# Reading a minibinder's interface with a PepSY-like protein

The starting design is a helical minibinder of 63 residues. It rests its second and third helices against its target, a PepSY-like domain-containing protein from an unclassified Flavobacterium.

Target sequence: MKKTFFLTFVMMFIGLSVSAQDIALTKEQLPKGIQTFISKNFSDKVFRSAKLDKELLNQKYEVKFEDGTEVDFDKNSRMIQAECKTGLPSSIVSKEIQDYVTKNYGINYIVEWELKTGNRQEIKLDNKIEMIFNDKGQFLRLD

Starting binder: MTEAEEEQIRREVRRHLREGGVVAGNLYQREMVERFGAENMKVIQRIVHDEIMAHNEAEAAAQ

Structure prediction before any mutation:
């Protein structure tokens, strides 16, 4: 006598884990575009570590420097976030944004930059004010 | 923070801007955030930002 087995495809959702893989990289293992970017804009910083952060559809590269500066890049070597407690280099923030900050705040400086939806740009100053700019660097609002 | 306190901050930041420019205005902002606490930081930032923009616009028109 043979028993017929029903092969039931149970979509096993039990124990669903988001596989987040951090792959440590040396500086030389970074995409060439990222290597060029950091050598041009962060040449005064001492490299500490890098990693590839593999999340589902959101792969990014993180680069950390010894002073705590961090710069994140997308898969196309474009900067998507940066933070530096002592001030981001002026070369990585558009002239329009720099001019707005200088004109209205004088001594305050940009410590964080982030690319937002619609290519809007968010910045944070050392006095904790947060500002949103459009893709052309024109001021939109405080956040 | 009360409406009266906001109006006082607006008058005082205007005076600081007149006397010492955006540097003095931003130092006053820091003092007010320390006095009124972090929960009032956003309101204070907006008042000061608005007065800075008005000050700079008035300075440009006077050229």
């Amino acid at each position: 006598m043979k028993k017929t087995f029903f092969l039931t495809f149970v979509m096993m959702f039990i124990g669903l884990s988001v596989s987040a893989q951090d792959i440590a990289l040396t500086k030389e293992q970074l995409p060439k575009g990222i290597q060029t970017f950091i050598s041009k804009n962060f040449s005064d910083k001492v490299f500490r570590s890098a990693k590839l952060d593999k999340e589902l559809l959101n792969q990014k590269y993180e680069v950390k420097f010894e002073d705590g500066t961090e710069v994140d890049f997308d898969k196309n070597s474009r900067m998507i976030q940066a933070e530096c407690k002592t001030g981001l280099p002026s070369s990585i923030v558009s002239k329009e944004i720099q001019d707005y900050v200088t004109k209205n705040y004088g001594i305050n400086y940009i410590v964080e930059w982030e690319l937002k939806t619609g290519n809007r740009q968010e910045i944070k100053l050392d006095n904790k004010i947060e500002m949103i700019f459009n893709d052309k660097g024109q001021f939109l609002r405080l956040d | 923070m009360t409406e009266a306190e906001e109006e006082q901050i607006r008058r005082e930041v205007r005076r600081h801007l007149r006397e010492g420019g955006v540097v003095a205005g931003n130092l006053y902002q820091r003092e007010m955030v320390e006095r009124f606490g972090a929960e009032n930081m956003k309101v204070i930032q907006r008042i000061v930002h608005d007065e800075i923009m008005a000050h700079n616009e008035a300075e440009a028109a006077a050229q």

All structures and outcomes here are computed rather than measured, so read every effect on binding as a prediction.

From binder helix 2, Val22 leans on target Asn104, Val23 meets target Ile107, and Asn26 touches target Tyr105 and hydrogen-bonds to its backbone. Along helix 3, Met41, Gln45 and Arg46 lie against the target's strand residues Lys128, Ile129 and Leu142, respectively, while Lys42 bonds to the backbone of target Asp143.

Further along, binder His49 hydrogen-bonds to target Tyr100 amid the target's Tyr105, Phe139 and Leu142. Binder Ile52 covers target Asn104 and Tyr105, and binder Asn56 reaches Lys103 and Asn104 at the end of a target helix.

Each trial mutates the baseline, meaning the best design so far. Mutations are always in the binder.

## Trial 1: Gln45→Ile

Gain, loss or no change from Gln45→Ile?

Prediction: A large loss. Gln45 lies against target Ile129, so another isoleucine might seem a natural partner, yet the variant has no reliable binding pose. Branching close to the backbone may suit this helical site poorly. The starting design remains the baseline.

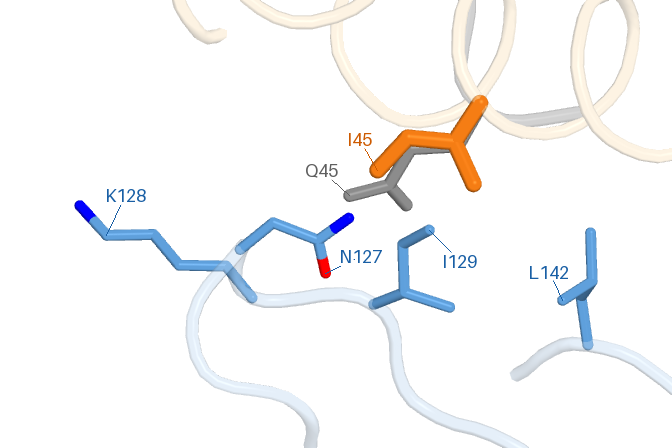
Gln45→Ile beside target Asn127, Lys128, Ile129 and Leu142, with the old side chain gray, the new one orange and target residues blue. These views use one predicted model apiece and draw its polar contacts as dashes; the description keeps to bonds found in a majority of the models.

## Trial 2: Val22→Ala and Lys42→Met

Assume Val22→Ala and Lys42→Met are introduced. Is binding expected to drop?

Prediction: Yes, sharply. Alanine shrinks the side chain touching target Asn104, and methionine cannot supply lysine's hydrogen bond to the backbone of target Asp143. The binder can no longer be placed with confidence, and neither mutation can be blamed alone. Both are discarded.

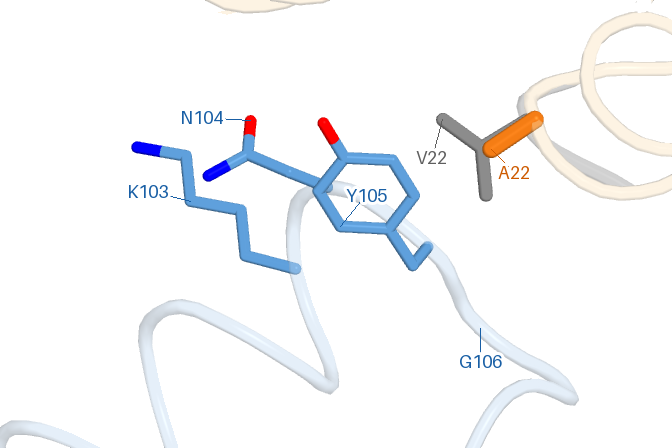
Val22→Ala, laid onto the earlier design's pose, near target Lys103, Asn104, Tyr105 and Gly106.

## Trial 3: Asn56→Ala

Does the Asn56→Ala variant outperform the baseline at binding?

Prediction: No, it falls far short. Asn56 hydrogen-bonds to target Asn104 and the backbone of target Lys103. Alanine's methyl group can do neither, and no dependable pose emerges, suggesting that these bonds help anchor helix 3. The baseline stands.

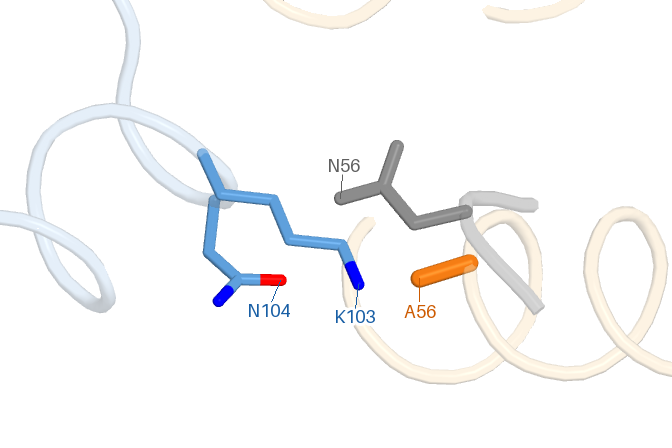
Asn56→Ala beside target Lys103 and Asn104.

## Trial 4: Arg46→Glu

What does Arg46→Glu do to affinity for the target?

Prediction: It leaves it about unchanged. Glutamate rests against target Leu142 as arginine does. Reversing the charge probably matters little because leucine is nonpolar and either side chain can offer it a carbon stem. Arg46 stays.

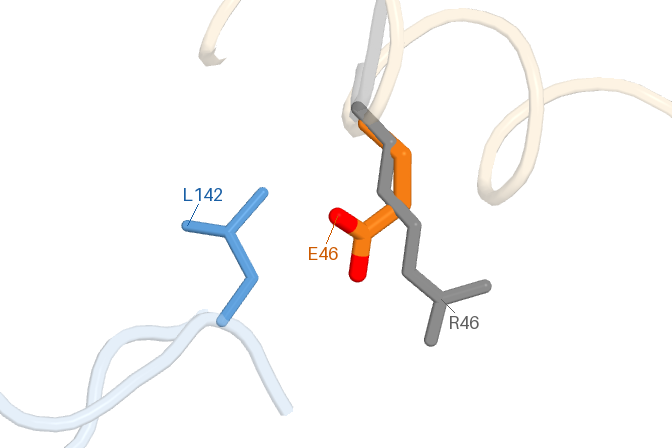
Arg46→Glu beside target Leu142.

## Trial 5: Asn56→His

Quick question: does Asn56→His make the binder bind better?

Prediction: Yes, binding goes up a lot. Histidine keeps the contact with target Lys103 and the hydrogen bonds to its backbone and to target Asn104. Binder Met53 now touches Asn104 too, although at target Tyr105 the binder loses Asn26's backbone bond and His49's packing.

A ring that offers more surface while still hydrogen-bonding may fit this helix end better, but the contacts alone do not explain the size of the gain. His56 enters the baseline.

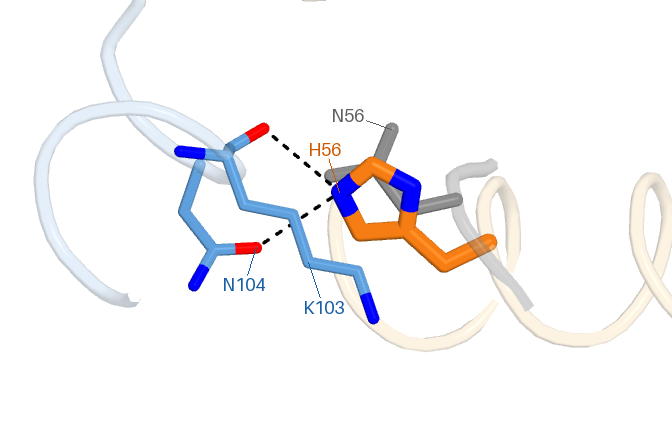
Asn56→His beside target Lys103 and Asn104.

## Trial 6: Val22→Ser

How does binding shift, if at all, with Val22→Ser?

Prediction: It shifts far downward. Valine presses against target Asn104, whereas the smaller, polar serine leaves the binder without a convincing pose. Even opposite a polar residue, nonpolar bulk appears to count for more than a possible hydrogen bond. Val22 is retained.

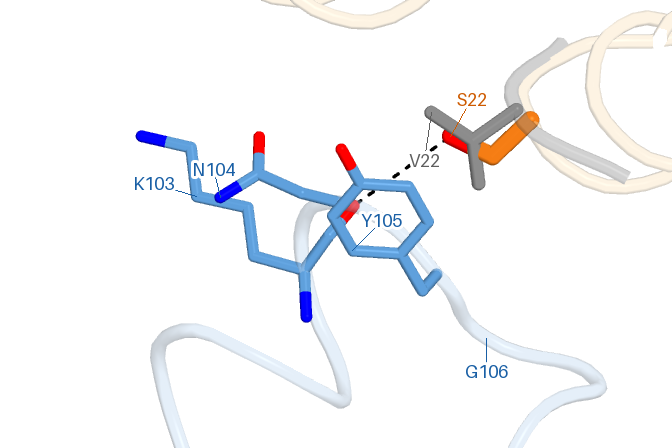
Val22→Ser near target Lys103, Asn104, Tyr105 and Gly106.

## Trial 7: Val33→Ile and Gln45→Trp

Gain, loss or no change from Val33→Ile with Gln45→Trp?

Prediction: A loss. Position 33, in helix 2, has no lasting target contact before or after. Trp45 keeps the contact with target Ile129 and extends to Lys128, but binder Lys42 loses a salt bridge to target Glu130 and its bond to the backbone of target Asp143. Tryptophan may be too bulky, though the two mutations' effects cannot be separated. Neither is kept.

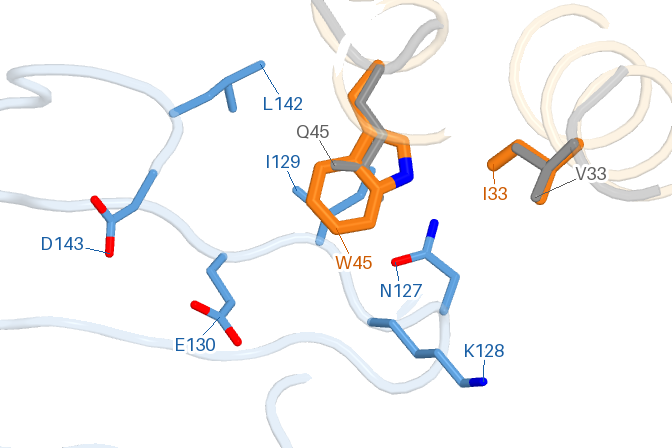
Gln45→Trp and Val33→Ile, with target residues including Lys128, Ile129, Glu130 and Asp143.

## Trial 8: Val23→Thr

Suppose Val23→Thr is introduced. Is binding expected to drop?

Prediction: No, it is expected to rise. In the baseline, Val23 only grazes target Gly106, and threonine just brushes target Ile107. The larger changes lie nearby: binder Asn26 gains a hydrogen bond to the Gly106 backbone, and both it and binder Leu27 settle against Ile107. Meanwhile, binder Met53 leaves target Asn104, and His56 loses its bond to the backbone of target Lys103.

Threonine resembles valine in shape but carries a hydroxyl, which may let helix 2 sit more comfortably along this target loop. Thr23 joins His56 in the baseline.

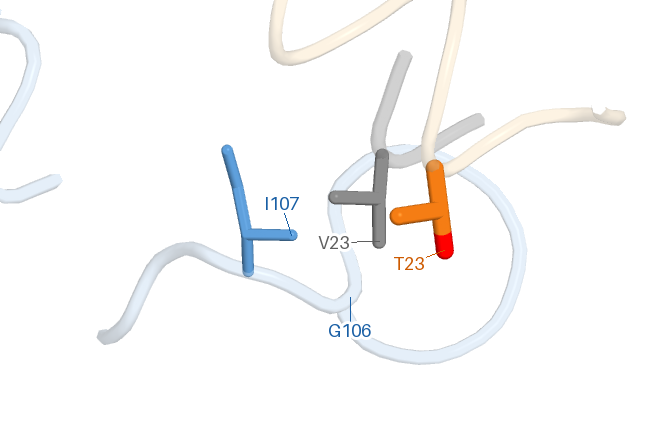
Val23→Thr beside target Gly106 and Ile107.

## Trial 9: Asn26→Met

Does the Asn26→Met variant outperform the baseline at binding?

Prediction: No, it underperforms badly. Asn26 hydrogen-bonds to the backbone of target Asn104 and Gly106 while touching target Tyr105 and Ile107. With methionine, the binder adopts a different pose, and Met26 meets target Ile23 and Leu25 instead. Losing the amide plausibly removes what holds helix 2 on the loop. Asn26 stays.

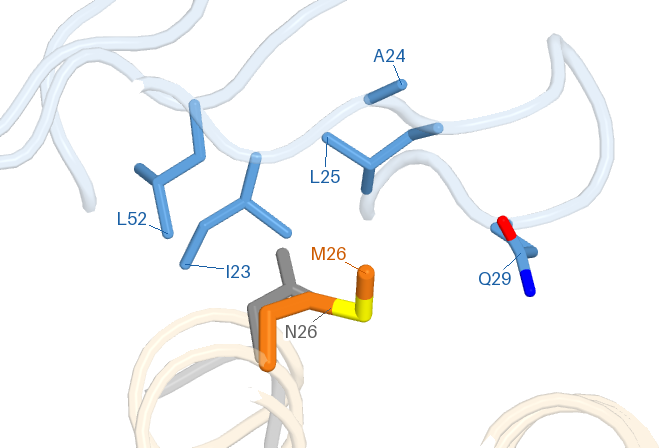
Asn26→Met, with the old binder laid onto the new pose, near target Ile23, Ala24, Leu25, Gln29 and Leu52.

## Trial 10: Arg46→Tyr

What does Arg46→Tyr do to affinity for the target?

Prediction: It leaves it roughly where it is. Arg46 only skims target Leu142 in this baseline, and tyrosine makes fuller contact. An aromatic ring is a reasonable partner for leucine, but the extra packing seems to add little. The baseline is unchanged.

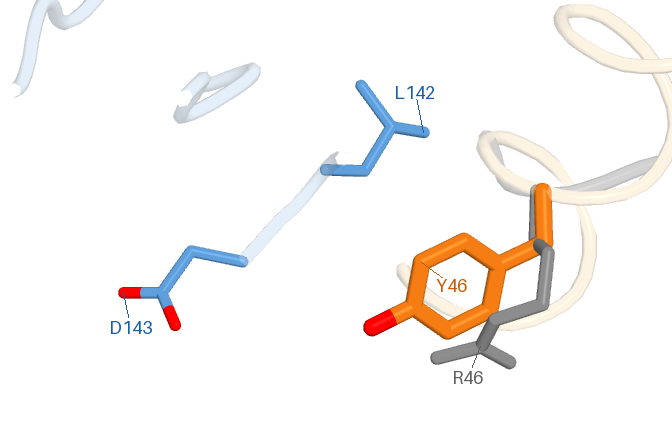
Arg46→Tyr beside target Leu142 and Asp143.

## Trial 11: His56→Phe

Quick question: does His56→Phe improve binding?

Prediction: No, it binds far worse. Phenylalanine offers a ring that could lie against target Lys103, but lacks the nitrogens that let histidine bond to target Asn104. No trustworthy pose results, so a ring alone appears insufficient. His56 remains.

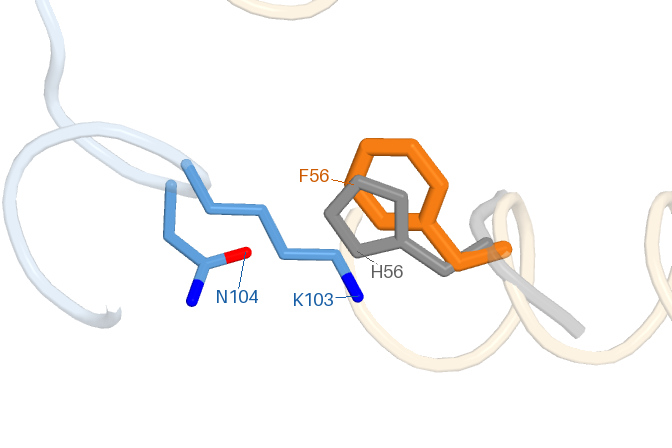
His56→Phe, laid onto the earlier design's pose, beside target Lys103 and Asn104.

## Trial 12: Asn26→Thr

Can you tell how binding shifts, if at all, with Asn26→Thr?

Prediction: It shifts steeply downward. Threonine still touches target Tyr105 and Ile107 but loses the backbone bonds to target Asn104 and Gly106, perhaps because its hydroxyl cannot match the amide's reach.

Elsewhere, binder Thr23 and Met53 gain packing against target Ile107 and Asn104, respectively, and His56 regains its bond to the backbone of target Lys103. These additions apparently cannot compensate, and the mutation is dropped.

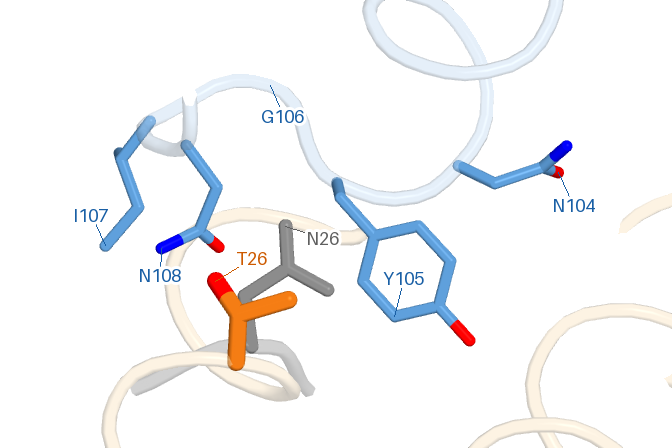
Asn26→Thr beside target Asn104, Tyr105, Gly106, Ile107 and Asn108.

## Trial 13: His56→Asp

Gain, loss or no change from His56→Asp?

Prediction: A large loss. His56 lies against target Lys103 and bonds to target Asn104. An acid near a lysine sounds attractive, yet the variant finds no reliable placement. Charged aspartate cannot donate a hydrogen bond and is costly to pull out of water, and either could matter here. The baseline holds.

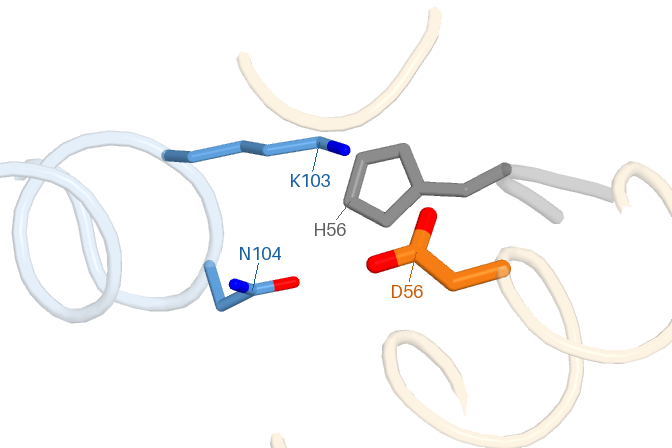
His56→Asp beside target Lys103 and Asn104.

## Trial 14: Lys42→His and His49→Trp

Assume Lys42→His and His49→Trp are introduced. Is binding expected to drop?

Prediction: Yes, by a wide margin. Lys42 forms a salt bridge with target Glu130 and bonds to the backbone of target Asp143. His49 bonds to target Tyr100 while nestled among target Tyr105, Phe139 and Leu142. With both replaced, the pose becomes uncertain. Tryptophan may overfill that niche, though the shorter, mostly neutral His42 could also contribute. Neither is carried forward.

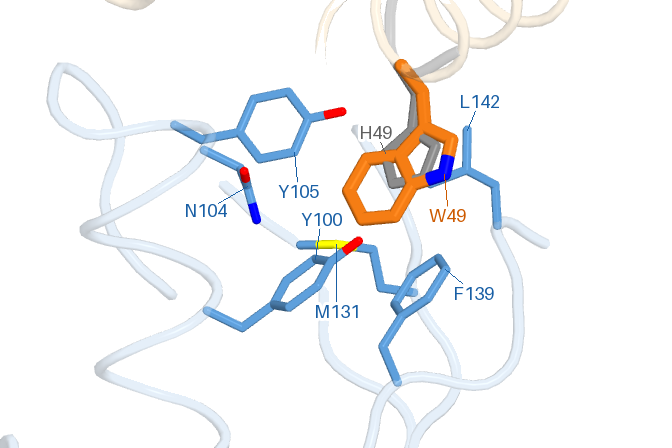
His49→Trp, laid onto the earlier design's pose, with target residues including Tyr100, Tyr105, Phe139 and Leu142.

## Trial 15: Glu5→Asp and Gln45→Phe

Does the variant with Glu5→Asp and Gln45→Phe outperform the baseline at binding?

Prediction: Yes, it outperforms. Position 5, in helix 1, makes no persistent target contact either way. Where Gln45 touches target Ile129, Phe45 spans both Ile129 and Lys128. A flat, nonpolar ring plausibly suits the isoleucine and the lysine's carbon stem, although no variant isolates its contribution.

Binder Lys42 loses its links to target Glu130 and Asp143, just as it does alongside Trp45, so that loss alone is unlikely to explain the tryptophan result. Both mutations enter the baseline.

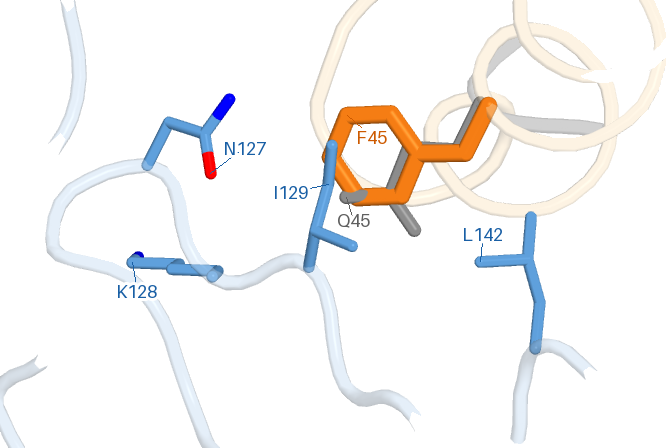
Gln45→Phe beside target Asn127, Lys128, Ile129 and Leu142.

## Trial 16: His56→Glu

What does His56→Glu do to affinity for the target?

Prediction: It lowers it greatly. Replacing the histidine that meets target Lys103 and Asn104 again leaves no dependable pose. Glutamate reaches further than aspartate, which suggests that the trouble lies in the charge or missing hydrogen-bond donor more than in length. His56 is kept.

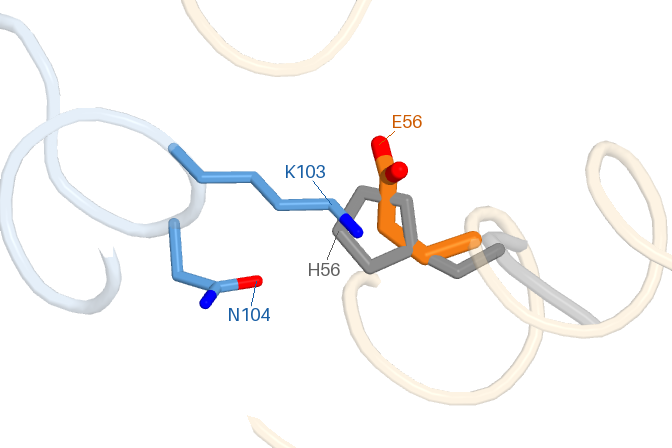
His56→Glu beside target Lys103 and Asn104.

## Trial 17: Val22→Asp and His56→Glu

Quick question: do Val22→Asp and His56→Glu together improve binding?

Prediction: No, the variant binds far worse. Both original residues contact target Asn104, and with acids in their place the binder has no convincing position. His56→Glu causes a large predicted loss by itself, so this says little about Asp22. Both are set aside.

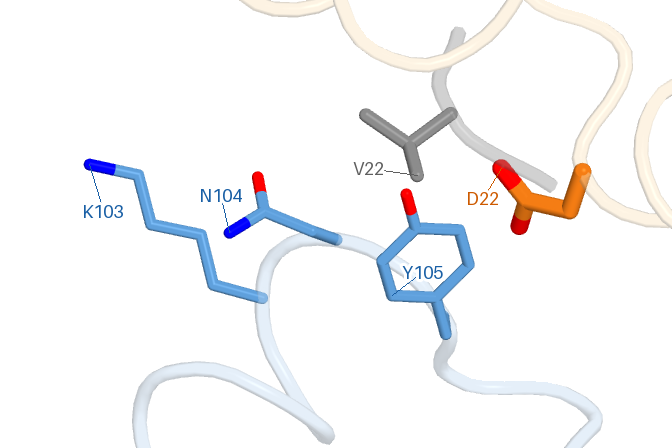
Val22→Asp, laid onto the earlier design's pose, near target Lys103, Asn104 and Tyr105.

## Trial 18: Arg46→Lys

How does binding shift, if at all, with Arg46→Lys?

Prediction: It hardly shifts. Lysine keeps the positive charge and, like arginine, makes only glancing contact with target Leu142. That fits a tolerant position at the rim of the interface. The baseline keeps Arg46.

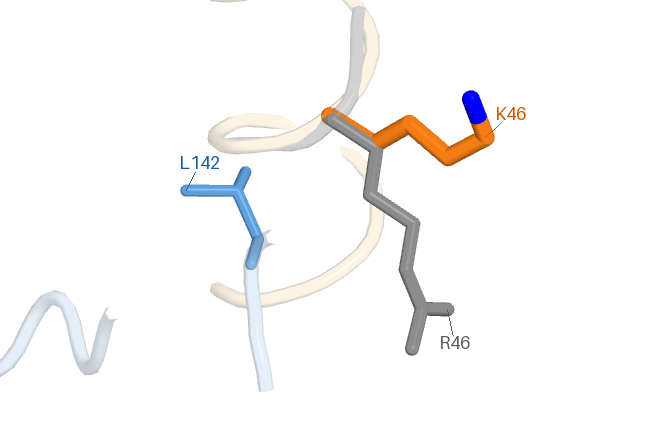
Arg46→Lys beside target Leu142.

## The resulting design

The best design overall comes from trial 15 and carries Glu5→Asp, Val23→Thr, Gln45→Phe and Asn56→His. It is predicted to bind far better than the starting design, and its interface is modelled with confidence.

Final binder: MTEADEEQIRREVRRHLREGGVTAGNLYQREMVERFGAENMKVIFRIVHDEIMAHHEAEAAAQ

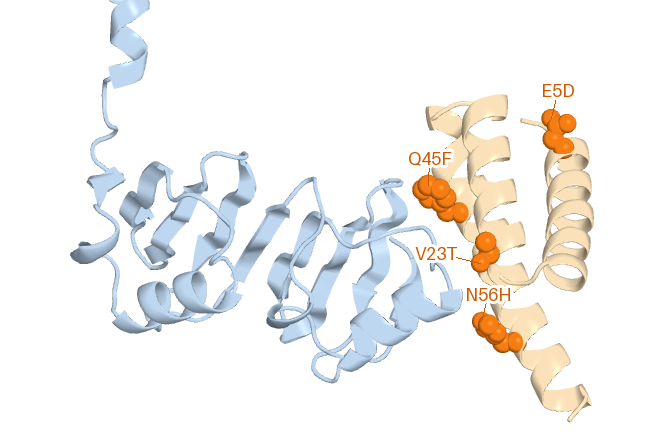
The whole final complex, with the target pale blue, the binder pale orange and side chains that differ from the start as orange spheres.

## What this target wants from a binder

The predictions favor a binder that grips the target's helix end and loop, from Lys103 to Ile107, with neutral hydrogen-bonding groups supported by packing. At binder position 56 they prefer histidine to asparagine, and strongly disfavor alanine, phenylalanine and both acids, none of which offers a side-chain donor. At position 26 they favor asparagine, whose amide bonds to the target backbone, over methionine or threonine. Nearby, position 22 appears to need valine's nonpolar bulk, while position 23 does better with threonine than valine.

Against target Lys128 and Ile129, the favored design has phenylalanine at binder position 45. Isoleucine is one to avoid, and tryptophan looks unfavorable, though both aromatics come paired with another mutation. Binder His49 is worth preserving for its bond to target Tyr100 and its surrounding packing, again on evidence from a double mutation. Binder Leu27, Met41 and Ile52 supply further nonpolar contact, but alternatives there are untested.

The polar links of binder Lys42 appear expendable in the best design, and position 46 accepts acidic, basic or aromatic side chains with little change. The predictions reward keeping well-placed hydrogen bonds at positions 26 and 56 more consistently than they reward simply adding contacts.